The target is a PRD domain-containing protein from Eubacteriales, possibly just one domain of it. The binding site is helical, with a stretch around an arginine and two aspartates beside another rich in lysine and polar residues.

Target sequence: MELTLRLDILRDAGQLSKENYNKIIQVINYFEEKRGVKLLEDNASMFITHLCSALGRIEENNLVNKLDDVVAQSLKENENYDEALKVAKDLEAVLGEIPDSELDFIVMHVCTLI

The binder is an antibody Fv, and numbering runs sequentially along each chain.

Starting design: VH: QVQLQQSGTELKKPGASVKISCKATGYIYKYDSIEWIKQRPGHGLEWIGEINPSSGRTNYNENFKGKATFTANTSSNTVYMQLSSLTSEDSAVYYCARSRRRIQIDYWGQGTLVTVSA VL: DIVMTQSQKFMSTSVGDRVSVTCKASQNIINALAWYQEKPGQSPKTLIYSATSRASGVPDRFTGSASGTDFTLTITNVQSEDLAEYFCQQLFKDPDTFGGGTKLEIK

All structures and binding effects here are predicted by computer modelling, not measured. Each step mutates the baseline, the best design so far, and is compared with it.

How does leucine in place of heavy-chain Tyr29 look for predicted binding? This CDR-H1 tyrosine hydrogen-bonds to the target's Asp8.

Result: Very poor; predicted binding deteriorates sharply, and the mutation is dropped. No reliable pose emerges. Leucine probably lacks the combination of shape and polarity that tyrosine offers here.

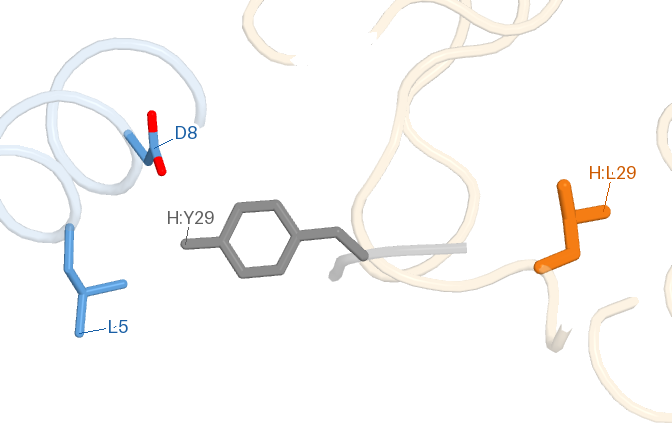
Leucine in place of heavy-chain Tyr29, laid onto the baseline pose near Leu5 and Asp8, with the old side chain gray, the new orange and target residues blue. These views use one predicted model apiece and draw its polar contacts as dashes; only those that persist from model to model count as bonds in the text.

Would histidine in place of light-chain Phe92 strengthen the modelled grip? This CDR-L3 residue lies against the target's Glu19, Asn22 and Lys23, and its backbone hydrogen-bonds to the first two.

Result: No, the modelled grip weakens, so phenylalanine stays. Histidine keeps the bond to Asn22 but packs only against Glu19. The target's Arg11 gains heavy-chain backbone bonds while losing its salt bridge to heavy-chain Glu50. A smaller, more polar ring probably covers this patch less well.

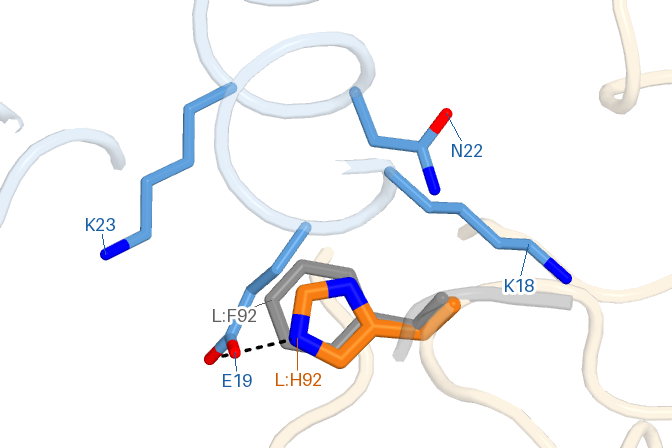
Histidine in place of light-chain Phe92, near Glu19, Asn22 and Lys23.

What binding outcome is expected from glutamine in place of heavy-chain Tyr31 and phenylalanine in place of heavy-chain Arg57? Tyr31 rests on the target's Leu5, Asp8, Ile9 and Asp12. Arg57, in CDR-H2, touches Asp12 and bonds to its backbone.

Result: Severely impaired predicted binding, with no dependable pose. Losing either a broad ring or a positive charge beside an aspartate could be responsible. Neither mutation is kept.

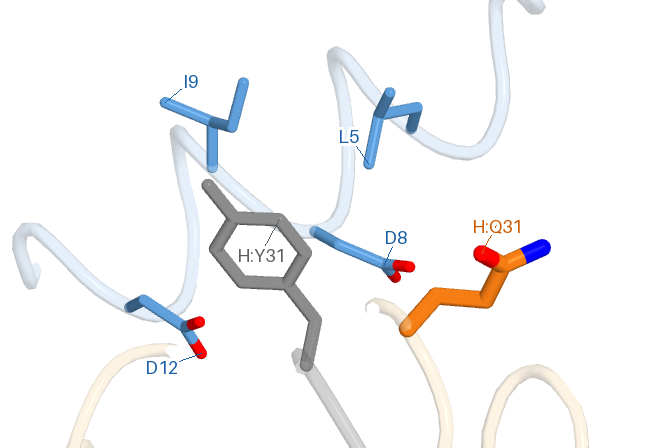
Glutamine in place of heavy-chain Tyr31, near Leu5, Asp8, Ile9 and Asp12.

What do methionine in place of heavy-chain Tyr31 and isoleucine in place of light-chain Lys93 do to predicted affinity? Tyr31 covers the patch around the target's Leu5 and Ile9, while Lys93 forms a salt bridge with Glu19.

Result: They lower predicted affinity greatly and are discarded. The model finds no convincing pose. Methionine has no flat ring and isoleucine no charge, and either loss could matter.

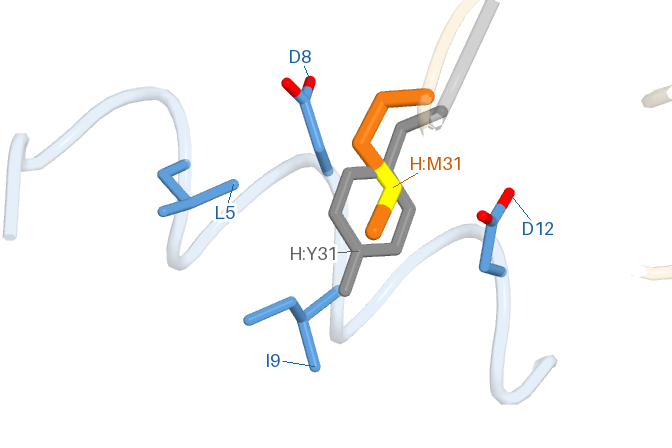
Methionine in place of heavy-chain Tyr31, near Leu5, Asp8, Ile9 and Asp12.

How does arginine in place of heavy-chain Tyr29, which hydrogen-bonds to the target's Asp8, look in the model?

Result: Very poor; predicted binding falls steeply, and the baseline stands. Arginine could in principle pair with aspartate, but no trustworthy pose appears. Opposite charge alone seems insufficient here.

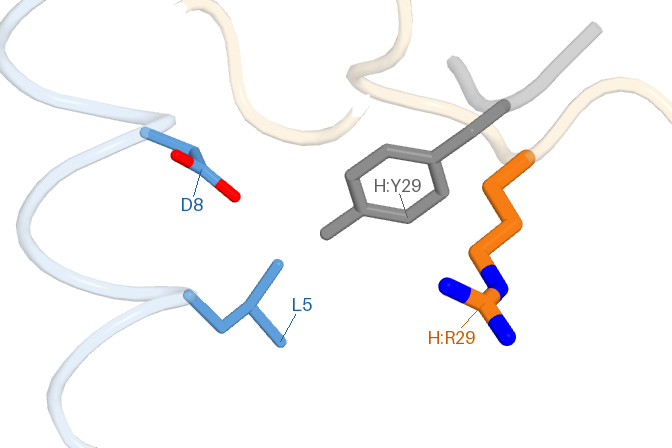
Arginine in place of heavy-chain Tyr29, near Leu5 and Asp8.

Would glutamine in place of heavy-chain Asn59 and methionine in place of heavy-chain Arg102 tighten the predicted grip? Asn59 makes no lasting target contact, while Arg102, in CDR-H3, leans on the target's Tyr21.

Result: Yes, predicted binding strengthens, and both mutations enter the baseline. Met102 packs against the target's Arg11, Lys18 and Tyr21, while Gln59 just grazes Arg11. Heavy-chain Ser55 gains a hydrogen bond to Asp12, though heavy-chain Arg57 now sits near the like-charged Arg11. A neutral, flexible chain plausibly suits two positive neighbours better than arginine does, but neither mutation is tested alone.

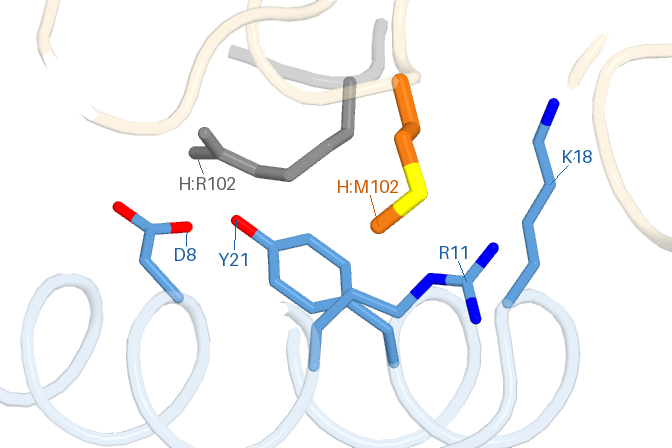
Methionine in place of heavy-chain Arg102, near Arg11, Lys18 and Tyr21.

How should we characterise glutamine in place of light-chain Asp94? In this baseline, the CDR-L3 aspartate forms salt bridges with the target's Arg11 and Lys18.

Result: Predicted binding is badly impaired, and aspartate stays. There is no reliable pose to inspect. Glutamine is longer and neutral, and the missing negative charge beside two basic residues is a likely cause.

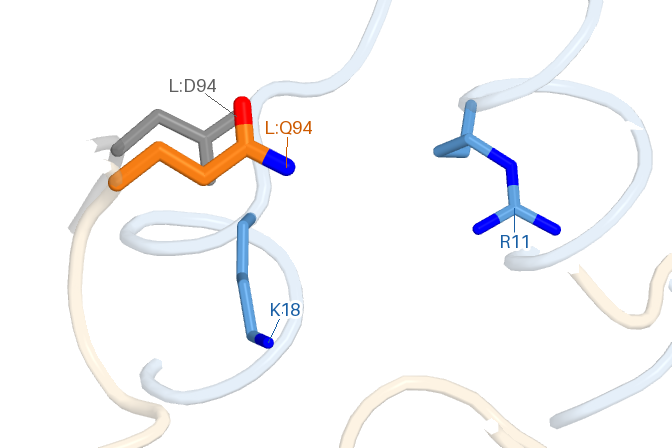
Glutamine in place of light-chain Asp94, near Arg11 and Lys18.

What do tryptophan in place of heavy-chain Tyr31 and lysine in place of heavy-chain Arg57 do to computed affinity? Tyr31 spans the target's Leu5, Asp8, Ile9 and Asp12, and Arg57 now forms a salt bridge with Asp12.

Result: Computed affinity drops a long way, so both are dropped. Tryptophan touches the same residues, but lysine bonds only to Asp12's backbone. Heavy-chain Tyr29 loses its bond to Asp8, and heavy-chain Asn52 and Ser55 lose theirs to Asp12. These similar-looking replacements apparently unsettle the surrounding polar network.

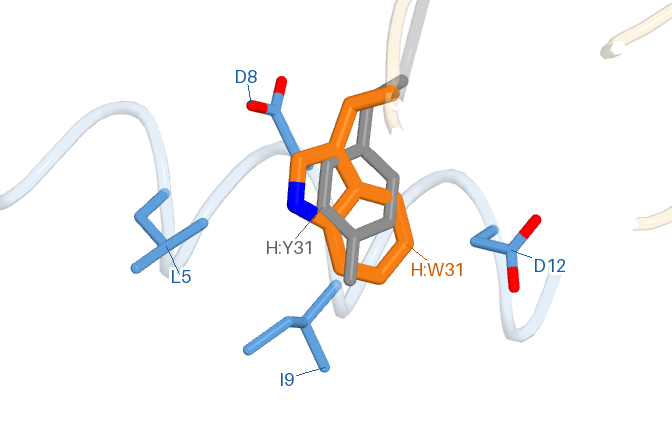
Tryptophan in place of heavy-chain Tyr31, near Leu5, Asp8, Ile9 and Asp12.

How do asparagine in place of heavy-chain Tyr31 and methionine in place of light-chain Asp94 look? The tyrosine covers the target's Leu5 and Ile9, and the aspartate pairs with Arg11 and Lys18.

Result: Very poor; predicted binding deteriorates heavily, no credible pose forms, and neither is kept. Neutralising light-chain position 94 was costly by itself, so asparagine's share is unclear.

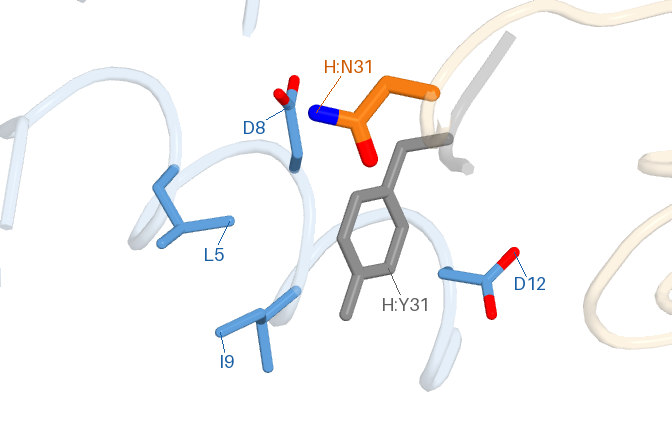
Asparagine in place of heavy-chain Tyr31, laid onto the baseline pose near Leu5, Asp8, Ile9 and Asp12.

Would lysine in place of heavy-chain Tyr29 and tyrosine in place of light-chain Asp94 strengthen the modelled hold? Tyr29 bonds to the target's Asp8, and Asp94 to Arg11 and Lys18.

Result: No, the modelled hold is far weaker, and the baseline stands. The pose is again uncertain. Both positions have proved sensitive alone, so either mutation might suffice.

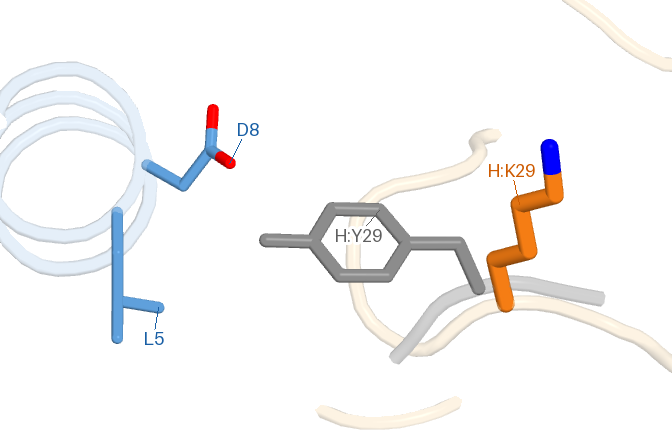
Lysine in place of heavy-chain Tyr29, laid onto the baseline pose near Leu5 and Asp8.

What outcome is expected from leucine in place of light-chain Ile30? This CDR-L1 residue sits against the target's Asn22, Lys23 and Gln26.

Result: Improved predicted binding, and leucine joins the baseline. It keeps Lys23 and Gln26 and trades Asn22 for the hydrophobic Val94, while light-chain Phe92 slips off Lys23. Branching one carbon farther from the backbone probably helps it reach the valine.

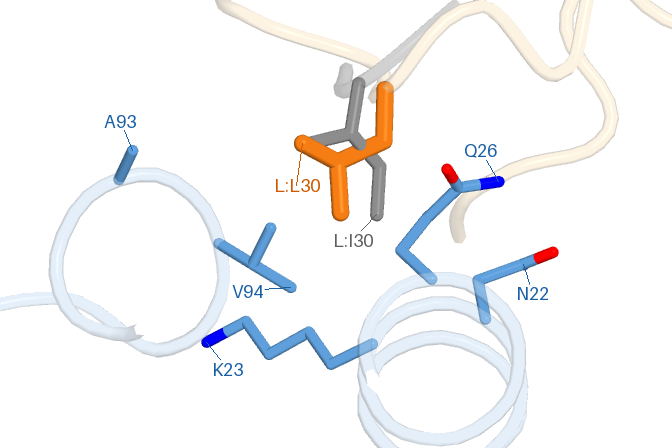
Leucine in place of light-chain Ile30, near Asn22, Lys23, Gln26 and Val94.

What do glutamate in place of light-chain Asp94 and glutamine in place of light-chain Asp96 do to predicted affinity? Both aspartates currently form salt bridges with the target's Lys18.

Result: They lower predicted affinity and are not kept. Glu94 pairs with the target's Arg11 instead, and both new residues merely rest against Lys18. Gains elsewhere, including a bond from the heavy-chain Met102 backbone to Lys18, apparently cannot offset leaving that lysine without a salt bridge.

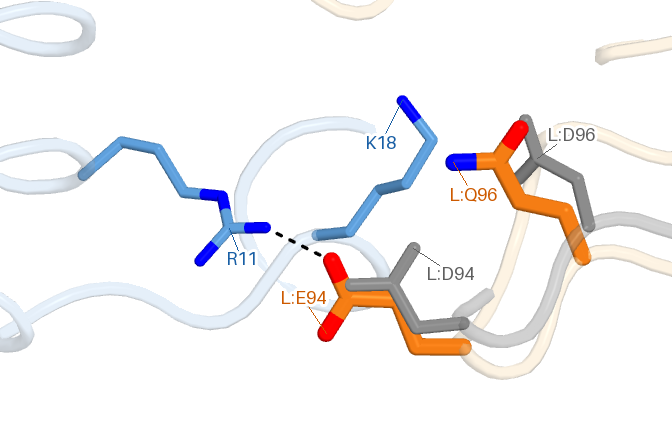
Glutamate and glutamine in place of light-chain Asp94 and Asp96, near Arg11 and Lys18.

How do arginine in place of heavy-chain Ser55 and tyrosine in place of heavy-chain Arg57 look? Both existing residues hold the target's Asp12, by a hydrogen bond and a salt bridge respectively.

Result: Very poor; predicted binding declines sharply, and both are discarded. With no settled pose, one can only suspect that shifting the charge and adding bulk disrupts the fit around Asp12.

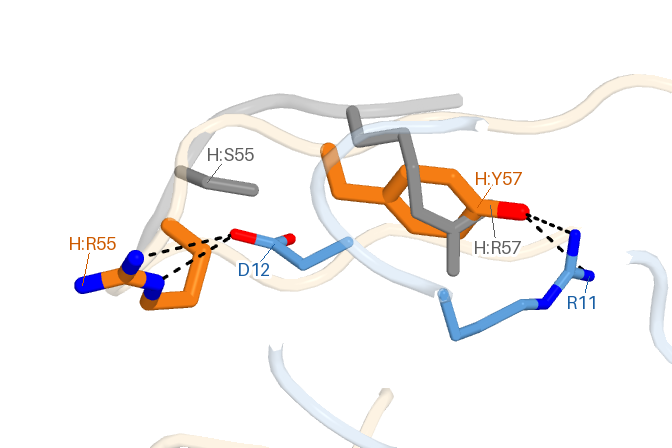
Arginine and tyrosine in place of heavy-chain Ser55 and Arg57, near Arg11 and Asp12.

Would asparagine in place of heavy-chain Tyr29, the hydrogen-bond partner of the target's Asp8, firm up the predicted grip?

Result: No, the predicted grip weakens, and tyrosine stays. Asparagine makes no consistent target contact, probably because it is too short to reach Asp8.

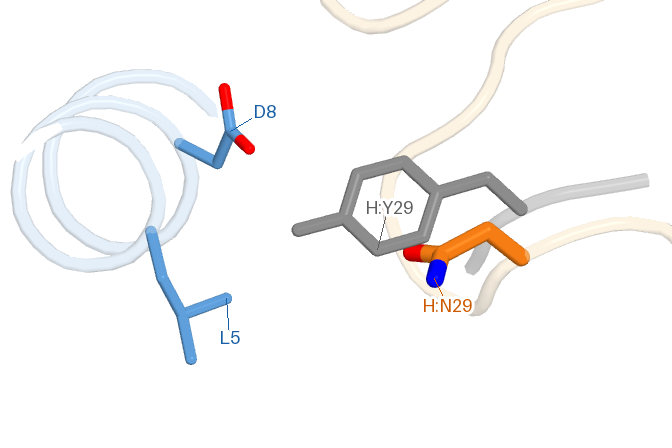
Asparagine in place of heavy-chain Tyr29, near Leu5 and Asp8.

How should we characterise phenylalanine in place of heavy-chain Tyr29, whose side chain bonds to the target's Asp8?

Result: Greatly impaired predicted binding, so the baseline stands. Phenylalanine has no steady hold on the target, and heavy-chain Tyr31 comes off Leu5, Asp8 and Ile9, although heavy-chain Ile103 picks up Tyr21. Only a hydroxyl has gone, suggesting that it helps seat the loop. The contacts do not explain why asparagine costs less.

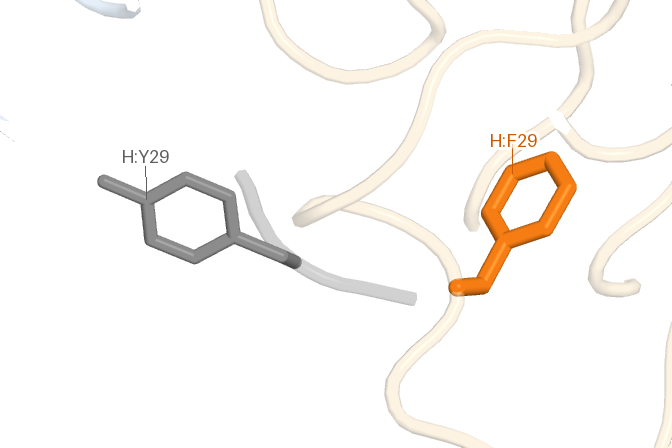
Phenylalanine in place of heavy-chain Tyr29, with the old binder laid onto the new pose.

What do asparagine in place of heavy-chain Ser33 and glutamine in place of light-chain Phe92 do to expected affinity? Ser33 has no regular target contact, while Phe92 packs against the target's Glu19 and Asn22.

Result: They reduce expected affinity, and neither is kept. Asn33 also stays clear of the target. Gln92 retains the backbone bonds and adds hydrogen bonds to both residues, but stops packing against Glu19. As with histidine, polarity seems a poor trade for the phenyl ring, though Asn33 may contribute.

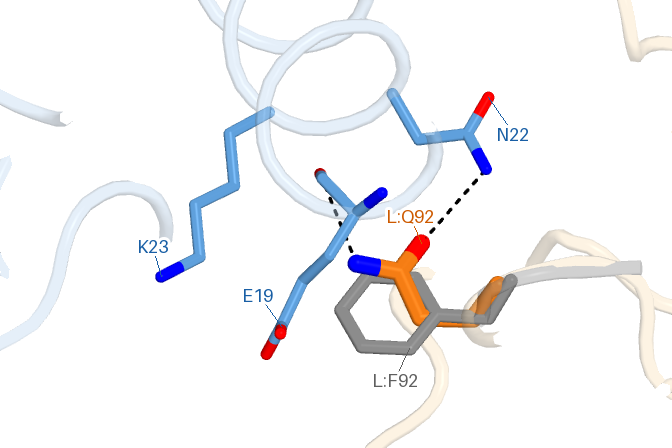
Glutamine in place of light-chain Phe92, near Glu19, Asn22 and Lys23.

How do histidine in place of heavy-chain Tyr31 and aspartate in place of heavy-chain Ser33 look? Tyr31 lies across the target's Leu5, Asp8, Ile9 and Asp12, while Ser33 has no steady partner.

Result: Poor; predicted binding deteriorates, and both are dropped. Histidine hydrogen-bonds to Asp12 but loses Ile9, and Asp33 puts a negative charge near Asp12. Heavy-chain Tyr29, Asn52 and Ser55 lose their hydrogen bonds to the target. Repulsion and reduced packing may both contribute.

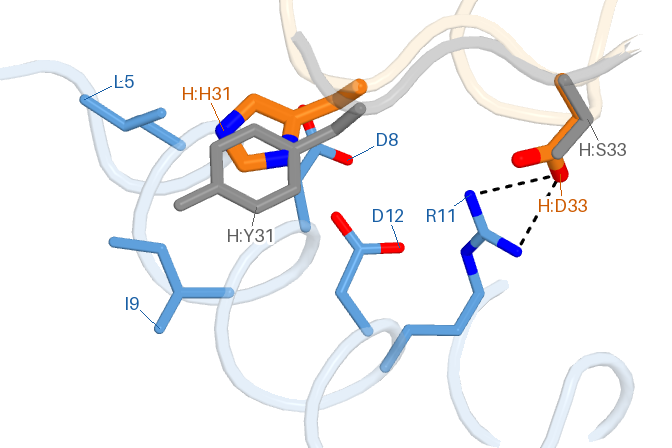
Histidine and aspartate in place of heavy-chain Tyr31 and Ser33, near Leu5, Asp8, Arg11 and Asp12.

Would threonine in place of heavy-chain Ser99 and glutamine in place of light-chain Leu91 strengthen the modelled grip? Ser99 makes no steady target contact, and Leu91 bonds through its backbone to the target's Asn22.

Result: Yes, the modelled grip strengthens, and both are carried forward. Neither position changes its target contacts, so the effect may be indirect. Heavy-chain Arg101 gains a hydrogen bond to the target's Thr4 and light-chain Phe92 regains Lys23. Heavy-chain Tyr29 loses its bond to Asp8, so that bond cannot be the whole reason tyrosine is preferred.

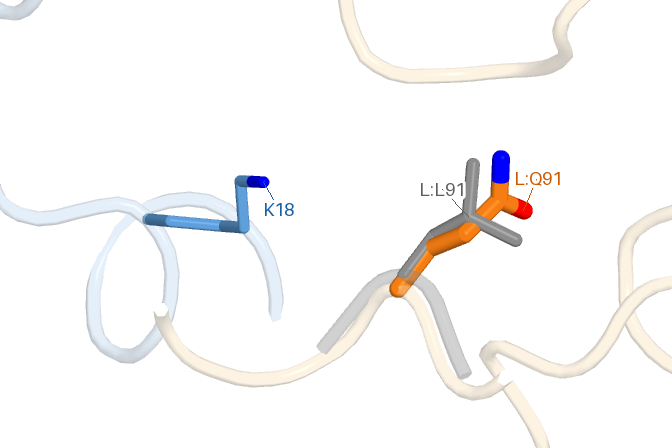
Glutamine in place of light-chain Leu91, near Lys18.

This is the best design overall, with a confidently modelled interface and far better predicted binding than the start. It carries heavy-chain Gln59, Thr99 and Met102, and light-chain Leu30 and Gln91.

Final design: VH: QVQLQQSGTELKKPGASVKISCKATGYIYKYDSIEWIKQRPGHGLEWIGEINPSSGRTQYNENFKGKATFTANTSSNTVYMQLSSLTSEDSAVYYCARTRRMIQIDYWGQGTLVTVSA VL: DIVMTQSQKFMSTSVGDRVSVTCKASQNILNALAWYQEKPGQSPKTLIYSATSRASGVPDRFTGSASGTDFTLTITNVQSEDLAEYFCQQQFKDPDTFGGGTKLEIK

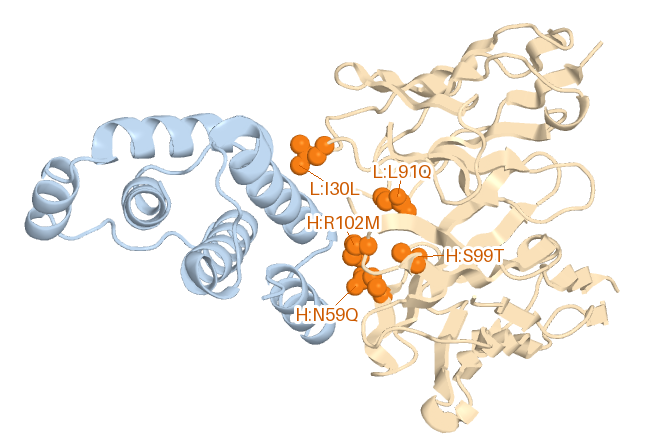
The final complex, with the target pale blue, the binder pale orange and side chains that differ from the start as orange spheres.

So what does this target want? The predictions favor matched charges: light-chain Asp94 and Asp96 at the target's Lys18, light-chain Lys93 at Glu19, heavy-chain Glu50 at Arg11 and heavy-chain Arg101 at Asp8. The target's Asp12 takes heavy-chain Arg57, supported by the small polar Asn52 and Ser55.

Around these, the predictions favor rings and hydrophobic chains: heavy-chain Tyr31 over Leu5 and Ile9, heavy-chain Met102 among Arg11, Lys18 and Tyr21, light-chain Phe92 across Glu19, Asn22 and Lys23, and light-chain Leu30 reaching Val94. Evidence for Tyr31, Arg57 and Met102 comes only from paired mutations.

They argue against replacing heavy-chain Tyr29, neutralising light-chain Asp94 or making light-chain position 92 polar, and, more tentatively, against adding bulk or negative charge beside the target's Asp12.